Target, DUF1798 family protein from Evansella: MNSSNERLKIITVKLQKMNKQALKNFEQYALNKTSADFQSEVKPFADEVNELANEWRSLATEFIYQAKPKYIQQTLIDNAHENMQIEAVTCFQGDTKRKRFMERNKSISFLLDGILSTLNEKQY
Starting binder, a 121-residue nanobody: QVQLVESGGGLVQAGGSLRLSCAASGFTFRILEGAWYRQAPGKEREWVAAISGESGSTRYADSVKGRFTISRDNAKNTVYLQMNSLKPEDTAVYYCNVLALLRGRGVGNYWGQGTQVTVSA

Predicted starting complex, target first:
């Protein structure tokens, strides 16, 4: 496995953790019907997700170009990249609707799981 | 390189209407929250209305409920404030504030330069 694929695996796992943290944030702020402080809570989390998601997108794009997996296309990569950045903010907003949040969160989880599964298959 | 441009202010008689617009220019990816604030001469800036970009939920200060309506057009990256039944007490500089994602740059909180609204008795 090349170093790009190792880095992609590491970042994908980090983003899975961020996606789970976003769900926890959503449950906290939806329960209280309050919004987090932008400077002390939203921005640090969203900036970390933005940095990781940008590198992830670049590495995932190269990975699917090389490996050509059957079920992962560029549009799924781009959609997940967008969704992670949106979620990183809306998870702190007390008026975020549960149905829409859960759809986005599950879509992110599904794609990140797919990347890891494909990486593990190609190691053989 | 995001700029917010407010427009639609002006002079109007009491009981009249104005519609303010706040357009985000540049490489705005998405507005996640829009809000209007106002500042009358000699007073602190005060919140007027807000709209969530994702849900579209609206909130209003008590002093404007039933008279003002905030709305958005996500395709144009624009937030609006429809102001009806205007009173002299509504005279202020109105400021747009947005929470926006910029492509490649993440989330930021941006302010417009303000537009004057003057309501004559």
């Amino acid at each position: 496995m090349n170093s790009s694929n190792e880095r992609l695996k590491i970042i994908t796992v980090k983003l899975q953790k961020m996606n789970k943290q976003a769900l926890k944030n959503f449950e906290q702020y939806a329960l209280n019907k309050t919004s987090a402080d932008f400077q002390s809570e939203v921005k640090p989390f969203a900036d970390e997700v933005n940095e990781l998601a940008n590198e992830w997108r670049s590495l995932a794009t190269e990975f699917i170009y090389q490996a050509k997996p059957k079920y992962i296309q560029q549009t799924l990569i781009d959609n997940a990249h967008e969704n992670m950045q949106i979620e990183a903010v809306t998870c702190f907003q007390g008026d975020t609707k549960r149905k829409r949040f859960m759809e986005r969160n599950k879509s992110i989880s599904f794609l990140l799981d797919g990347i890891l599964s494909t990486l593990n298959e190609k190691q053989y | 390189q995001v700029q917010l441009v407010e427009s639609g202010g002006g002079l109007v008689q009491a009981g009249g209407s104005l519609r303010l617009s706040c357009a985000a220019s540049g490489f705005t990816f998405r507005i996640l929250e829009g809000a209007w604030y106002r500042q009358a001469p000699g007073k602190e800036r005060e919140w007027v209305a807000a709209i969530s970009g994702e849900s579209g939920s609206t909130r209003y200060a008590d002093s404007v409920k039933g008279r003002f309506t905030i709305s958005r057009d996500n395709a144009k990256n624009t937030v609006y404030l429809q102001m009806n039944s205007l009173k002299p007490e509504d005279t202020a500089v109105y400021y747009c504030n947005v929470l926006a994602l910029l492509r490649g740059r993440g989330v930021g909180n941006y302010w417009g330069q303000g537009t004057q609204v003057t309501v004559s008795a």

## The site

Q: What does the binder face, and how does it begin?

A: The target's site is mostly helical. Its helices supply A46, D47, N50, E82, Q85, I86, V89, T90, R100 and R104, and its loops add K33, F38, Q39, Q93, D95, T96 and K97. Greasy patches around F38, I86 and V89 therefore sit beside charged residues of both signs. Everything said here about structure and binding comes from computed models; none of it has been measured.

Binder residues are numbered sequentially along the chain shown, not by an antibody scheme. In the starting model, CDR1 places F29 against the target's E82, R30 in a salt bridge with E82, and L32 against V89. In CDR2, S52 hydrogen-bonds to D95, E54 forms a salt bridge with R104, S55 rests on K97 and S57 on D95. In CDR3, L99 and V107 lie against F38 and V89, L101 against Q85 and I86, and N109 against F38.

Each trial makes two substitutions in the working design, the best predicted binder so far. Try to guess each answer before reading it.

## Trial 1

Q: Could you possibly give me your verdict on G to Q at position 108 with N to D at position 109, both in CDR3: a help, a hindrance, or neither for binding the target?

A: A hindrance, and a large one by prediction; the starting design remains the working design. There, the binder's G108 only grazes the target's F38, while N109 lies against it. The variant is not placed reliably on the target, so its new contacts cannot be read. One plausible inference is that glycine's small size and flexibility matter at 108, but the pairing leaves the blame unassigned.

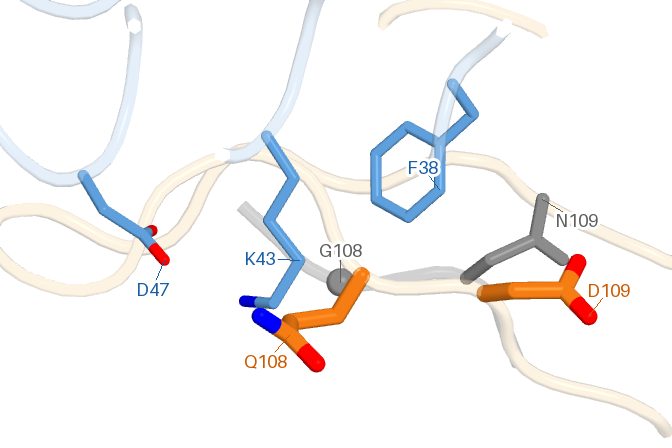
Close-up of N109D and G108Q, with the variant laid onto the earlier design's pose: old side chains gray, new ones orange, and the target's F38, K43 and D47 blue. Dashes in these pictures mark polar contacts in a single prediction; the text goes by what most predictions agree on, which may be fewer bonds.

## Trial 2

Q: Pick the right word for the binding of the variant with L to N at position 99 and G to N at position 108, both in CDR3: stronger or weaker?

A: Weaker, by a wide predicted margin, so the working design is unchanged. Its L99 lies against the target's F38 and V89, and G108 makes slight contact with F38. With both changed to asparagine, the model gives no dependable placement to compare. Polar asparagine probably suits the greasy surface of F38 and V89 less well than leucine, though the change at 108 may also contribute.

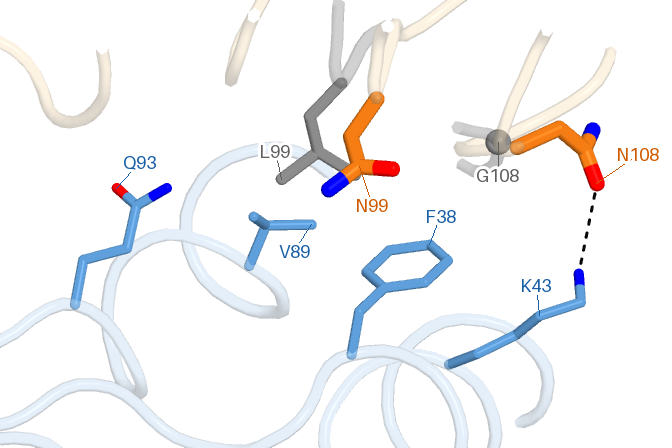
Close-up of L99N and G108N with the target's F38, K43, V89 and Q93.

## Trial 3

Q: I would be grateful to learn whether the variant with S to N at position 52 in CDR2 and L to I at position 99 in CDR3 is expected to keep, gain or lose binding to the target.

A: Likely to gain binding, so this becomes the working design. The old S52 hydrogen-bonds to the target's D95; the new N52 hydrogen-bonds to both Q93 and D95 and also rests against D95. At 99, isoleucine keeps the contact with F38 but gives up the one with V89. Elsewhere, the backbone of the binder's L32 gains a hydrogen bond to Q93. Asparagine's longer polar side chain may explain the wider reach at 52, but the trial does not separate the two substitutions.

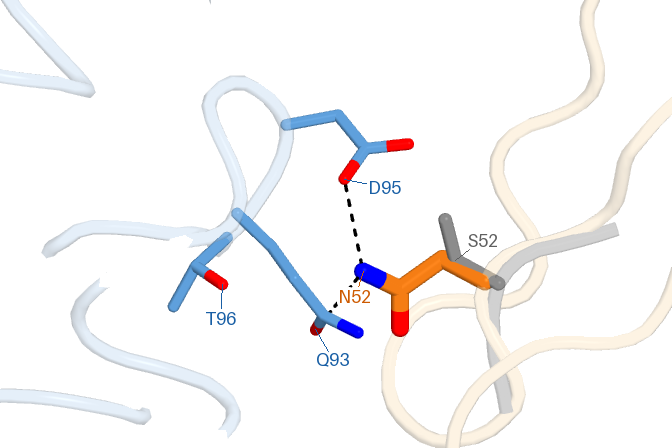
Close-up of S52N with the target's Q93, D95 and T96.

## Trial 4

Q: Could you possibly give me your verdict on R to H at position 30 in CDR1 with V to S at position 107 in CDR3: a help, a hindrance, or neither for binding the target?

A: A hindrance, the models predict, and the working design stays. Its R30 has a salt bridge with the target's E82, but also sits near the like-charged R104. H30 loses the salt bridge and rests on I86 instead. V107 lies against F38 and V89, with a backbone hydrogen bond to K43; S107 keeps only slight contacts with A46, D47 and V89. The binder's F29 also leaves E82. Serine is smaller and more polar than valine, which may weaken the greasy contact at 107, though either change could be costly.

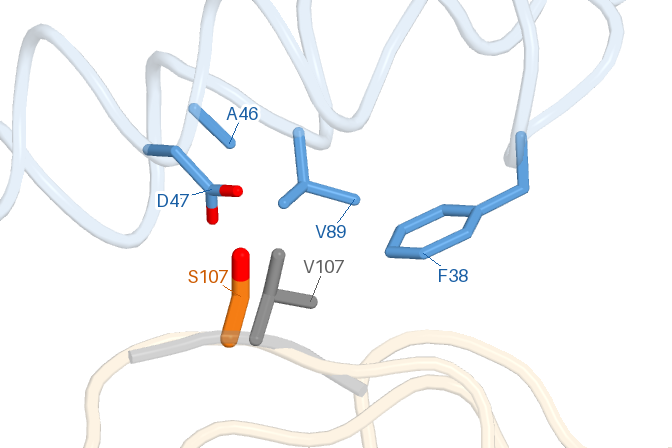
Close-up of V107S with the target's F38, A46, D47 and V89.

## Trial 5

Q: Pick the right word for the binding of the variant with F to R at position 29 in CDR1 and G to L at position 106 in CDR3: stronger or weaker?

A: Weaker, with a large predicted drop; the working design carries on. Before the change, F29 rests on the target's E82, and G106 lightly touches N50 and Q85. Opposite charges might make arginine look promising beside E82, yet the variant has no trustworthy placement, so there is no sign that a salt bridge forms. The contacts cannot explain the loss or show which substitution causes it.

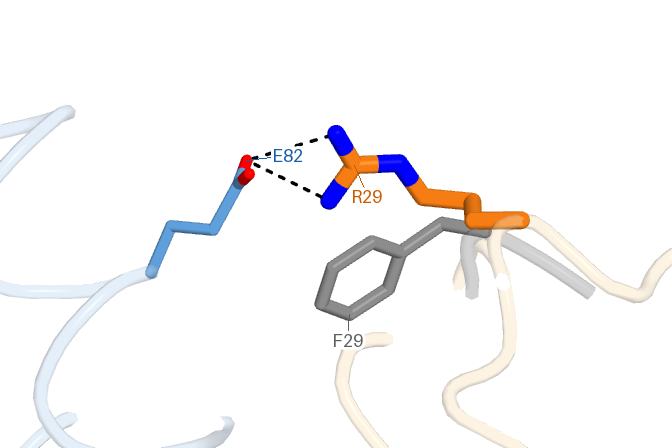
Close-up of F29R with the target's E82.

## Trial 6

Q: I would be grateful to learn whether the variant with R to I at position 30 and E to R at position 33, both in CDR1, is expected to keep, gain or lose binding to the target.

A: Likely to gain binding, and the pair enters the working design. R30 gives up its salt bridge with the target's E82, and I30 lies against E82 and I86 instead. The binder's R103 now makes a salt bridge with E82. Position 33 touches Q93 only slightly, before and after. There are losses too: F29 no longer rests on E82, and N52 drops its hydrogen bond to Q93 while keeping D95. Removing the positive charge of R30 from near the target's R104 may help, but E33R cannot be ruled out as a contributor.

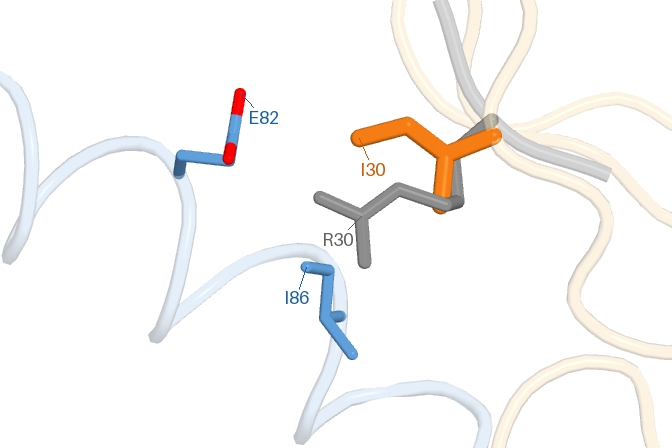
Close-up of R30I with the target's E82 and I86.

## Trial 7

Q: Could you possibly give me your verdict on L to F at position 32 in CDR1 with L to F at position 101 in CDR3: a help, a hindrance, or neither for binding the target?

A: A hindrance, according to the prediction; the working design keeps both leucines. L32 lies against the target's I86 and V89, and F32 adds T90 while keeping the backbone hydrogen bond to Q93. L101 rests on Q85, and F101 adds N50. V107 even regains its backbone hydrogen bond to K43. Against these gains, the binder's I30 loses E82 and S57 loses D95. Perhaps the bulkier aromatic rings disturb their neighbors, so that extra local contact does not pay.

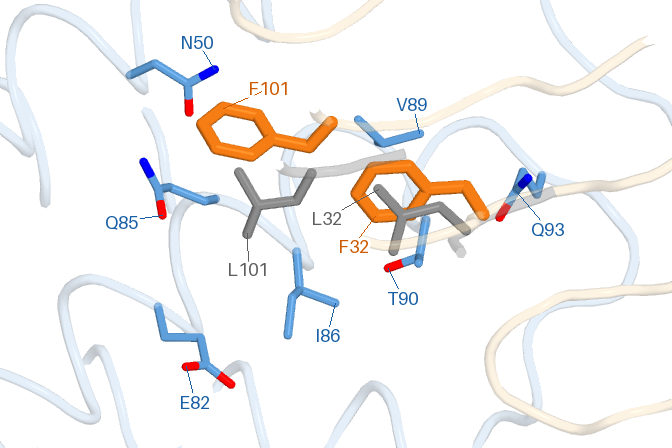
Close-up of L32F and L101F with the target's N50, E82, Q85, I86, V89, T90 and Q93.

## Trial 8

Q: Pick the right word for the binding of the variant with I to V at position 30 and R to A at position 33, both in CDR1: stronger or weaker?

A: Weaker, the models suggest, so I30 and R33 remain in the working design. I30 lies against the target's E82 and I86, whereas V30 holds no lasting contact with the target. Position 33 grazes Q93 with either residue. N52 recovers a hydrogen bond to Q93, which evidently does not make up the predicted loss. Valine is greasy too, but smaller than isoleucine, and may simply fall short; the part played by R33A stays open.

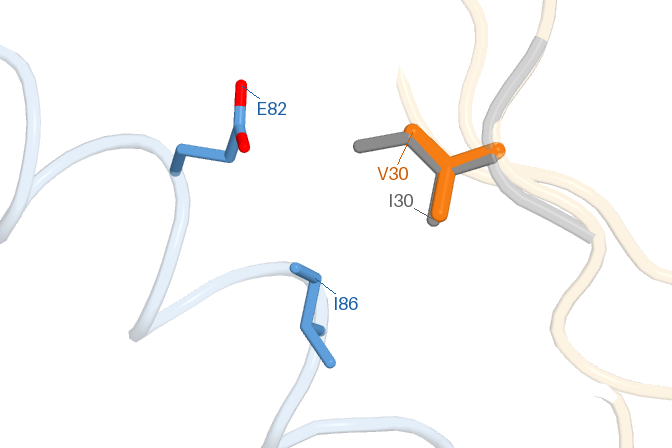
Close-up of I30V with the target's E82 and I86.

## Trial 9

Q: I would be grateful to learn whether the variant with S to T at position 57 in CDR2 and L to I at position 101 in CDR3 is expected to keep, gain or lose binding to the target.

A: Likely to lose binding, so the working design is kept. The contacts give little warning. T57 rests on the target's D95 just as S57 does, and I101 holds Q85 while adding I86. Nothing in these contacts explains the predicted decline, and the trial cannot say which substitution is responsible.

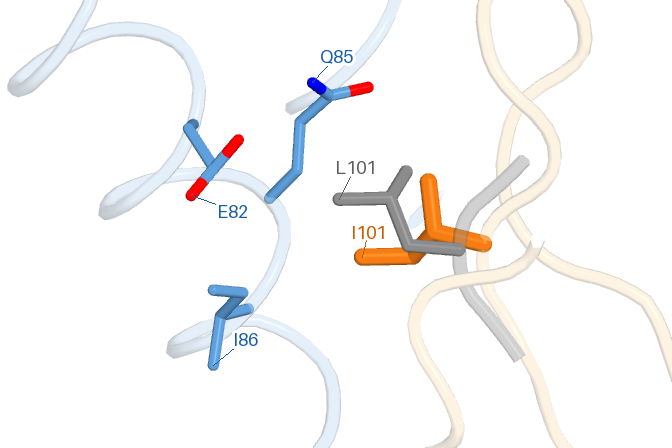
Close-up of L101I with the target's E82, Q85 and I86.

## Trial 10

Q: Could you possibly give me your verdict on L to I at position 32 in CDR1 with G to P at position 108 in CDR3: a help, a hindrance, or neither for binding the target?

A: A hindrance, and a severe one by prediction; the working design is retained. Its L32 lies against the target's I86 and V89, with a backbone hydrogen bond to Q93, and G108 brushes F38. The variant's position on the target is too uncertain for its contacts to be compared. Proline is much more rigid than glycine, which may upset the loop at 108, but L32I could also be at fault.

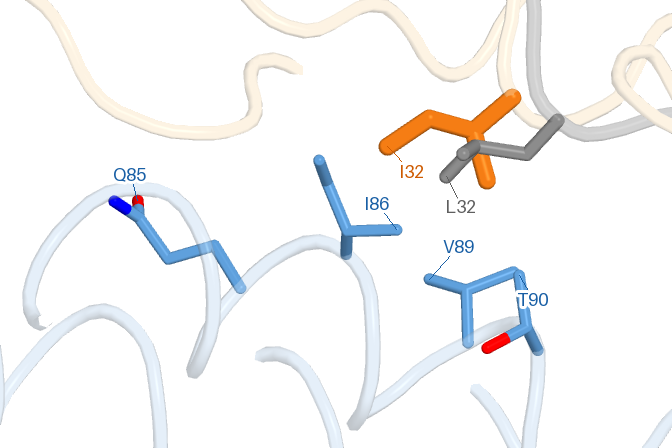
Close-up of L32I with the target's Q85, I86, V89 and T90.

## Trial 11

Q: Pick the right word for the binding of the variant with S to V at position 57 in CDR2 and N to E at position 109 in CDR3: stronger or weaker?

A: Stronger, by prediction, and both substitutions join the working design. V57 rests on the target's D95, as S57 did. E109 keeps N109's contact with F38 and adds a hydrogen bond to Q39. Elsewhere, the binder's R59 gains a salt bridge with D95. Glutamate's longer side chain may be what lets position 109 reach Q39, but the improvement belongs to the pair.

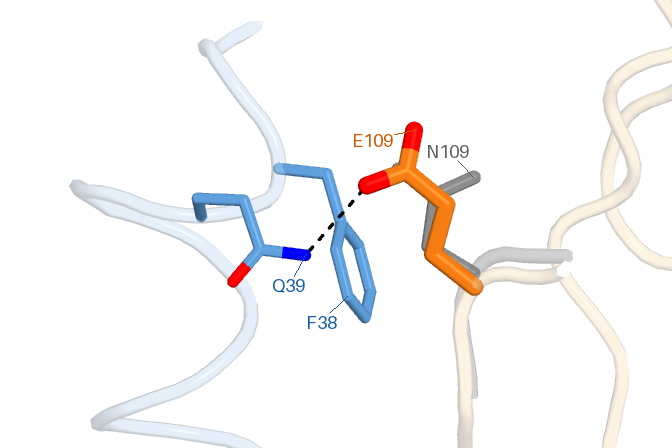
Close-up of N109E with the target's F38 and Q39.

## Trial 12

Q: I would be grateful to learn whether the variant with R to L at position 33 in CDR1 and I to T at position 99 in CDR3 is expected to keep, gain or lose binding to the target.

A: Likely to lose binding, and heavily; the working design stands. Yet the listed contacts hardly move: L33 grazes the target's Q93 as R33 does, and T99 still rests on F38 as I99 does. Threonine is more polar than isoleucine and may suit F38 less well, but the contacts do not account for so large a drop, nor do they divide it between the two positions.

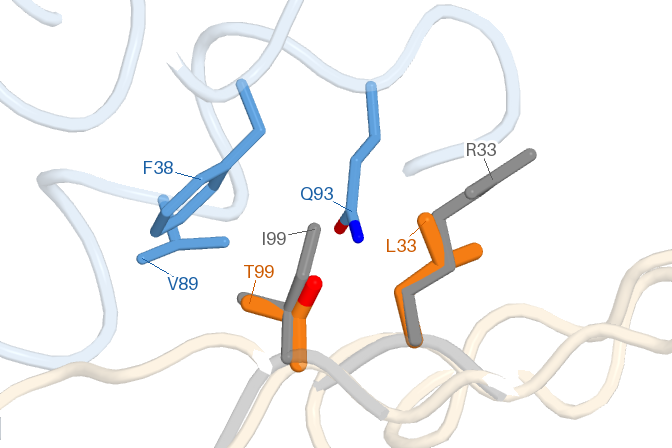
Close-up of I99T and R33L with the target's F38, V89 and Q93.

## Trial 13

Q: Could you possibly give me your verdict on R to G at position 33 in CDR1 with E to D at position 109 in CDR3: a help, a hindrance, or neither for binding the target?

A: A hindrance, on the models' evidence, so the working design keeps R33 and E109. D109 still lies against the target's F38 but loses the hydrogen bond to Q39. G33 retains only the slight touch on Q93. The binder's R59 also loses its salt bridge with D95, while N52 gains a hydrogen bond to Q93. Aspartate carries the same charge as glutamate on a shorter side chain, so reach may be the problem at 109, with R33G as a possible accomplice.

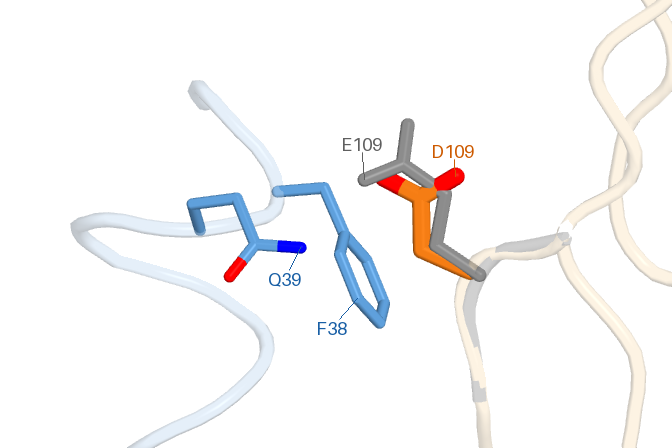
Close-up of E109D with the target's F38 and Q39.

## Trial 14

Q: Pick the right word for the binding of the variant with N to G at position 52 in CDR2 and L to G at position 101 in CDR3: stronger or weaker?

A: Weaker, as predicted, and the working design does not change. N52 hydrogen-bonds to the target's D95 and rests on it; G52 scarcely meets it. L101 rests on Q85, but G101 has no stable contact. R59 loses its salt bridge with D95, and the hydrogen bond from S55 shifts from the backbone of D95 to its side chain. F29 returns to E82, while I30 moves from E82 to I86. Glycine has no side chain to replace what is removed, a likely reason for the loss at either position.

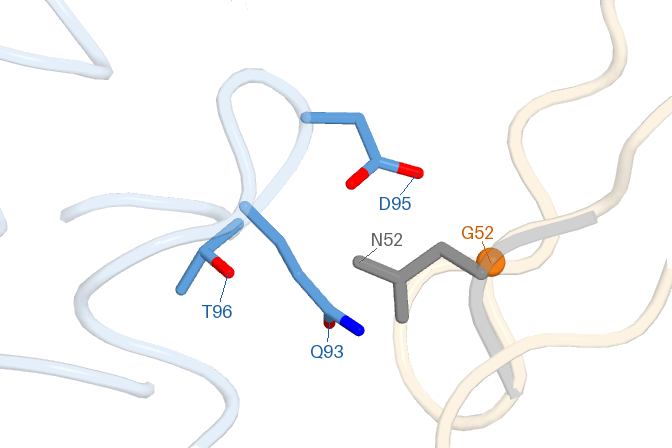
Close-up of N52G with the target's Q93, D95 and T96.

## Trial 15

Q: I would be grateful to learn whether the variant with N to S at position 52 in CDR2 and I to L at position 99 in CDR3 is expected to keep, gain or lose binding to the target.

A: Likely to lose binding, so N52 and I99 stay in the working design. This pair restores the starting residues at both positions. S52 keeps the hydrogen bond to the target's D95 but not the broader contact with it, and S55 loses its hydrogen bond to the D95 backbone. L99 rests on F38, as I99 does. Serine's smaller side chain may cover D95 less well. The result agrees with trial 3, but again the two positions move together.

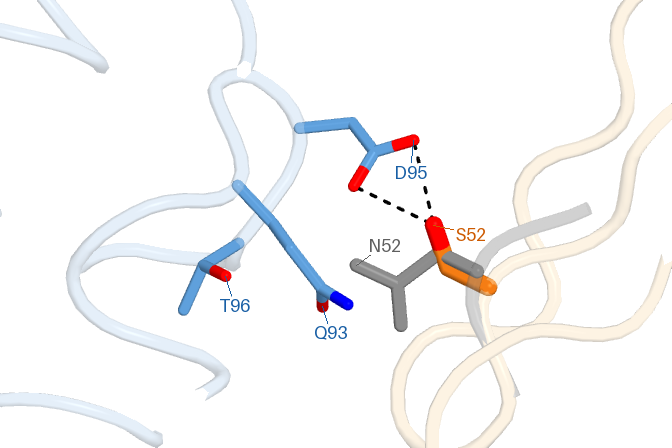
Close-up of N52S with the target's Q93, D95 and T96.

## Trial 16

Q: Could you possibly give me your verdict on S to V at position 55 in CDR2 with R to N at position 103 in CDR3: a help, a hindrance, or neither for binding the target?

A: A hindrance, the prediction says, and the working design is left alone. S55 hydrogen-bonds to the backbone of the target's D95 and rests on K97; V55 keeps only K97. R103 has a salt bridge with E82, while N103 finds no firm contact. R59 also loses its salt bridge with D95, though N52 gains a hydrogen bond to Q93. Valine's side chain cannot hydrogen-bond and asparagine carries no charge, so each swap removes a polar link that may matter.

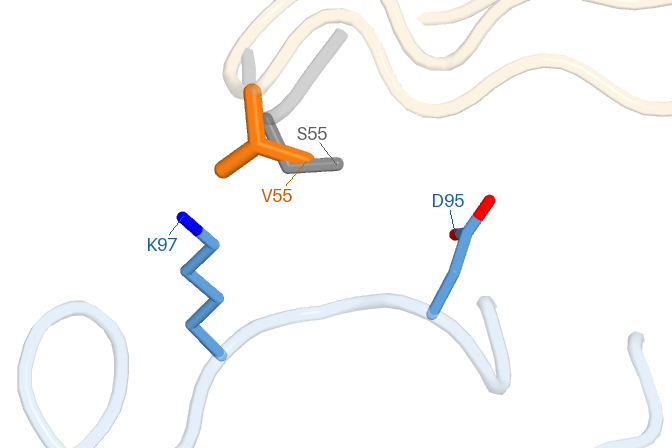
Close-up of S55V with the target's D95 and K97.

## Trial 17

Q: Pick the right word for the binding of the variant with S to N at position 55 in CDR2 and V to P at position 107 in CDR3: stronger or weaker?

A: Neither; the two are predicted to be about equal, and the working design is not replaced. N55 keeps both the hydrogen bond to the backbone of the target's D95 and the contact with K97. P107 holds V89 but exchanges F38 for Q85. Like serine, asparagine has a polar side chain that can hydrogen-bond, which may be why position 55 tolerates it. Small opposing effects from the two changes could still be hidden.

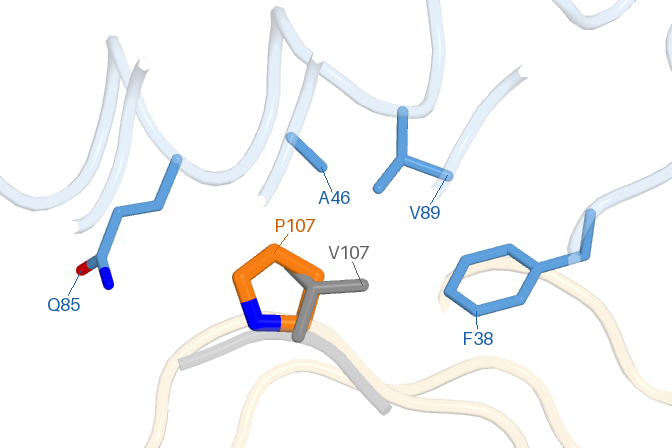
Close-up of V107P with the target's F38, A46, Q85 and V89.

## Trial 18

Q: I would be grateful to learn whether the variant with I to M at position 99 and R to K at position 103, both in CDR3, is expected to keep, gain or lose binding to the target.

A: Likely to lose binding, by a large margin, so the working design remains as it was. M99 still rests on the target's F38. K103, however, makes no steady contact, and the salt bridge that R103 had with E82 disappears. N52 gains a hydrogen bond to Q93, without rescuing the prediction. Lysine is positively charged like arginine, so charge alone seems not to be enough at 103; the share owed to I99M is unknown.

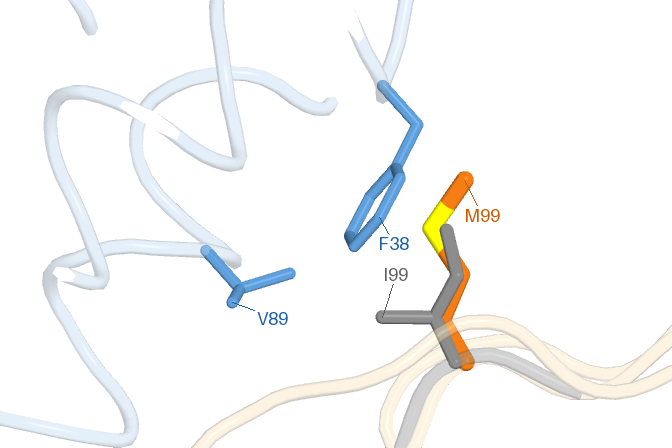
Close-up of I99M with the target's F38 and V89.

## The overall best

Q: Which design finishes ahead, and how does it differ from the start?

A: The design from trial 11 does, with predicted binding far better than the start's. It carries R30I, E33R, S52N, S57V, L99I and N109E, and its modelled interface is confident.

Final design: QVQLVESGGGLVQAGGSLRLSCAASGFTFIILRGAWYRQAPGKEREWVAAINGESGVTRYADSVKGRFTISRDNAKNTVYLQMNSLKPEDTAVYYCNVIALLRGRGVGEYWGQGTQVTVSA

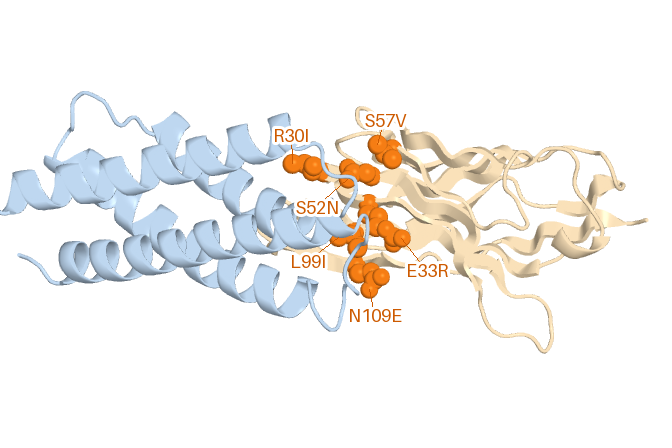
The whole final complex, with the target pale blue, the binder pale orange, and the side chains that differ from the start as orange spheres.

## What this target wants

Q: Which binder positions carry the interface, what does each need, and what should be avoided?

A: The predictions favor greasy side chains of particular shapes at several positions. Isoleucine does best at 30, against the target's E82, and at 99, against F38. Leucine is favored at 32, near I86 and V89, and at 101, on Q85. Valine serves at 107, by F38 and V89, where proline comes out about even and serine worse. Greasiness alone is not enough: valine at 30, phenylalanine at 32 or 101, and methionine at 99 all appear in weaker variants.

Polar partners matter around D95. Asparagine is favored at 52, a hydrogen-bonding serine or asparagine at 55, and R59 can add a salt bridge. Valine at 57 belongs to the best design, though its contact looks no different from serine's. At 103, arginine pairs with E82 where lysine and asparagine do not. At 109, glutamate reaches Q39 and aspartate does not. E54, never varied, keeps its salt bridge with R104 in the final model.

The predictions advise against replacing G108, since all three attempts fare far worse, and they urge caution at F29 and G106, each tested once. Position 33 barely touches the target, so its preference for arginine is unresolved. Nor does an added hydrogen bond from N52 to Q93 guarantee improvement, as it appears in several weaker variants. Because every trial pairs two substitutions, these are preferences to test singly, not settled rules.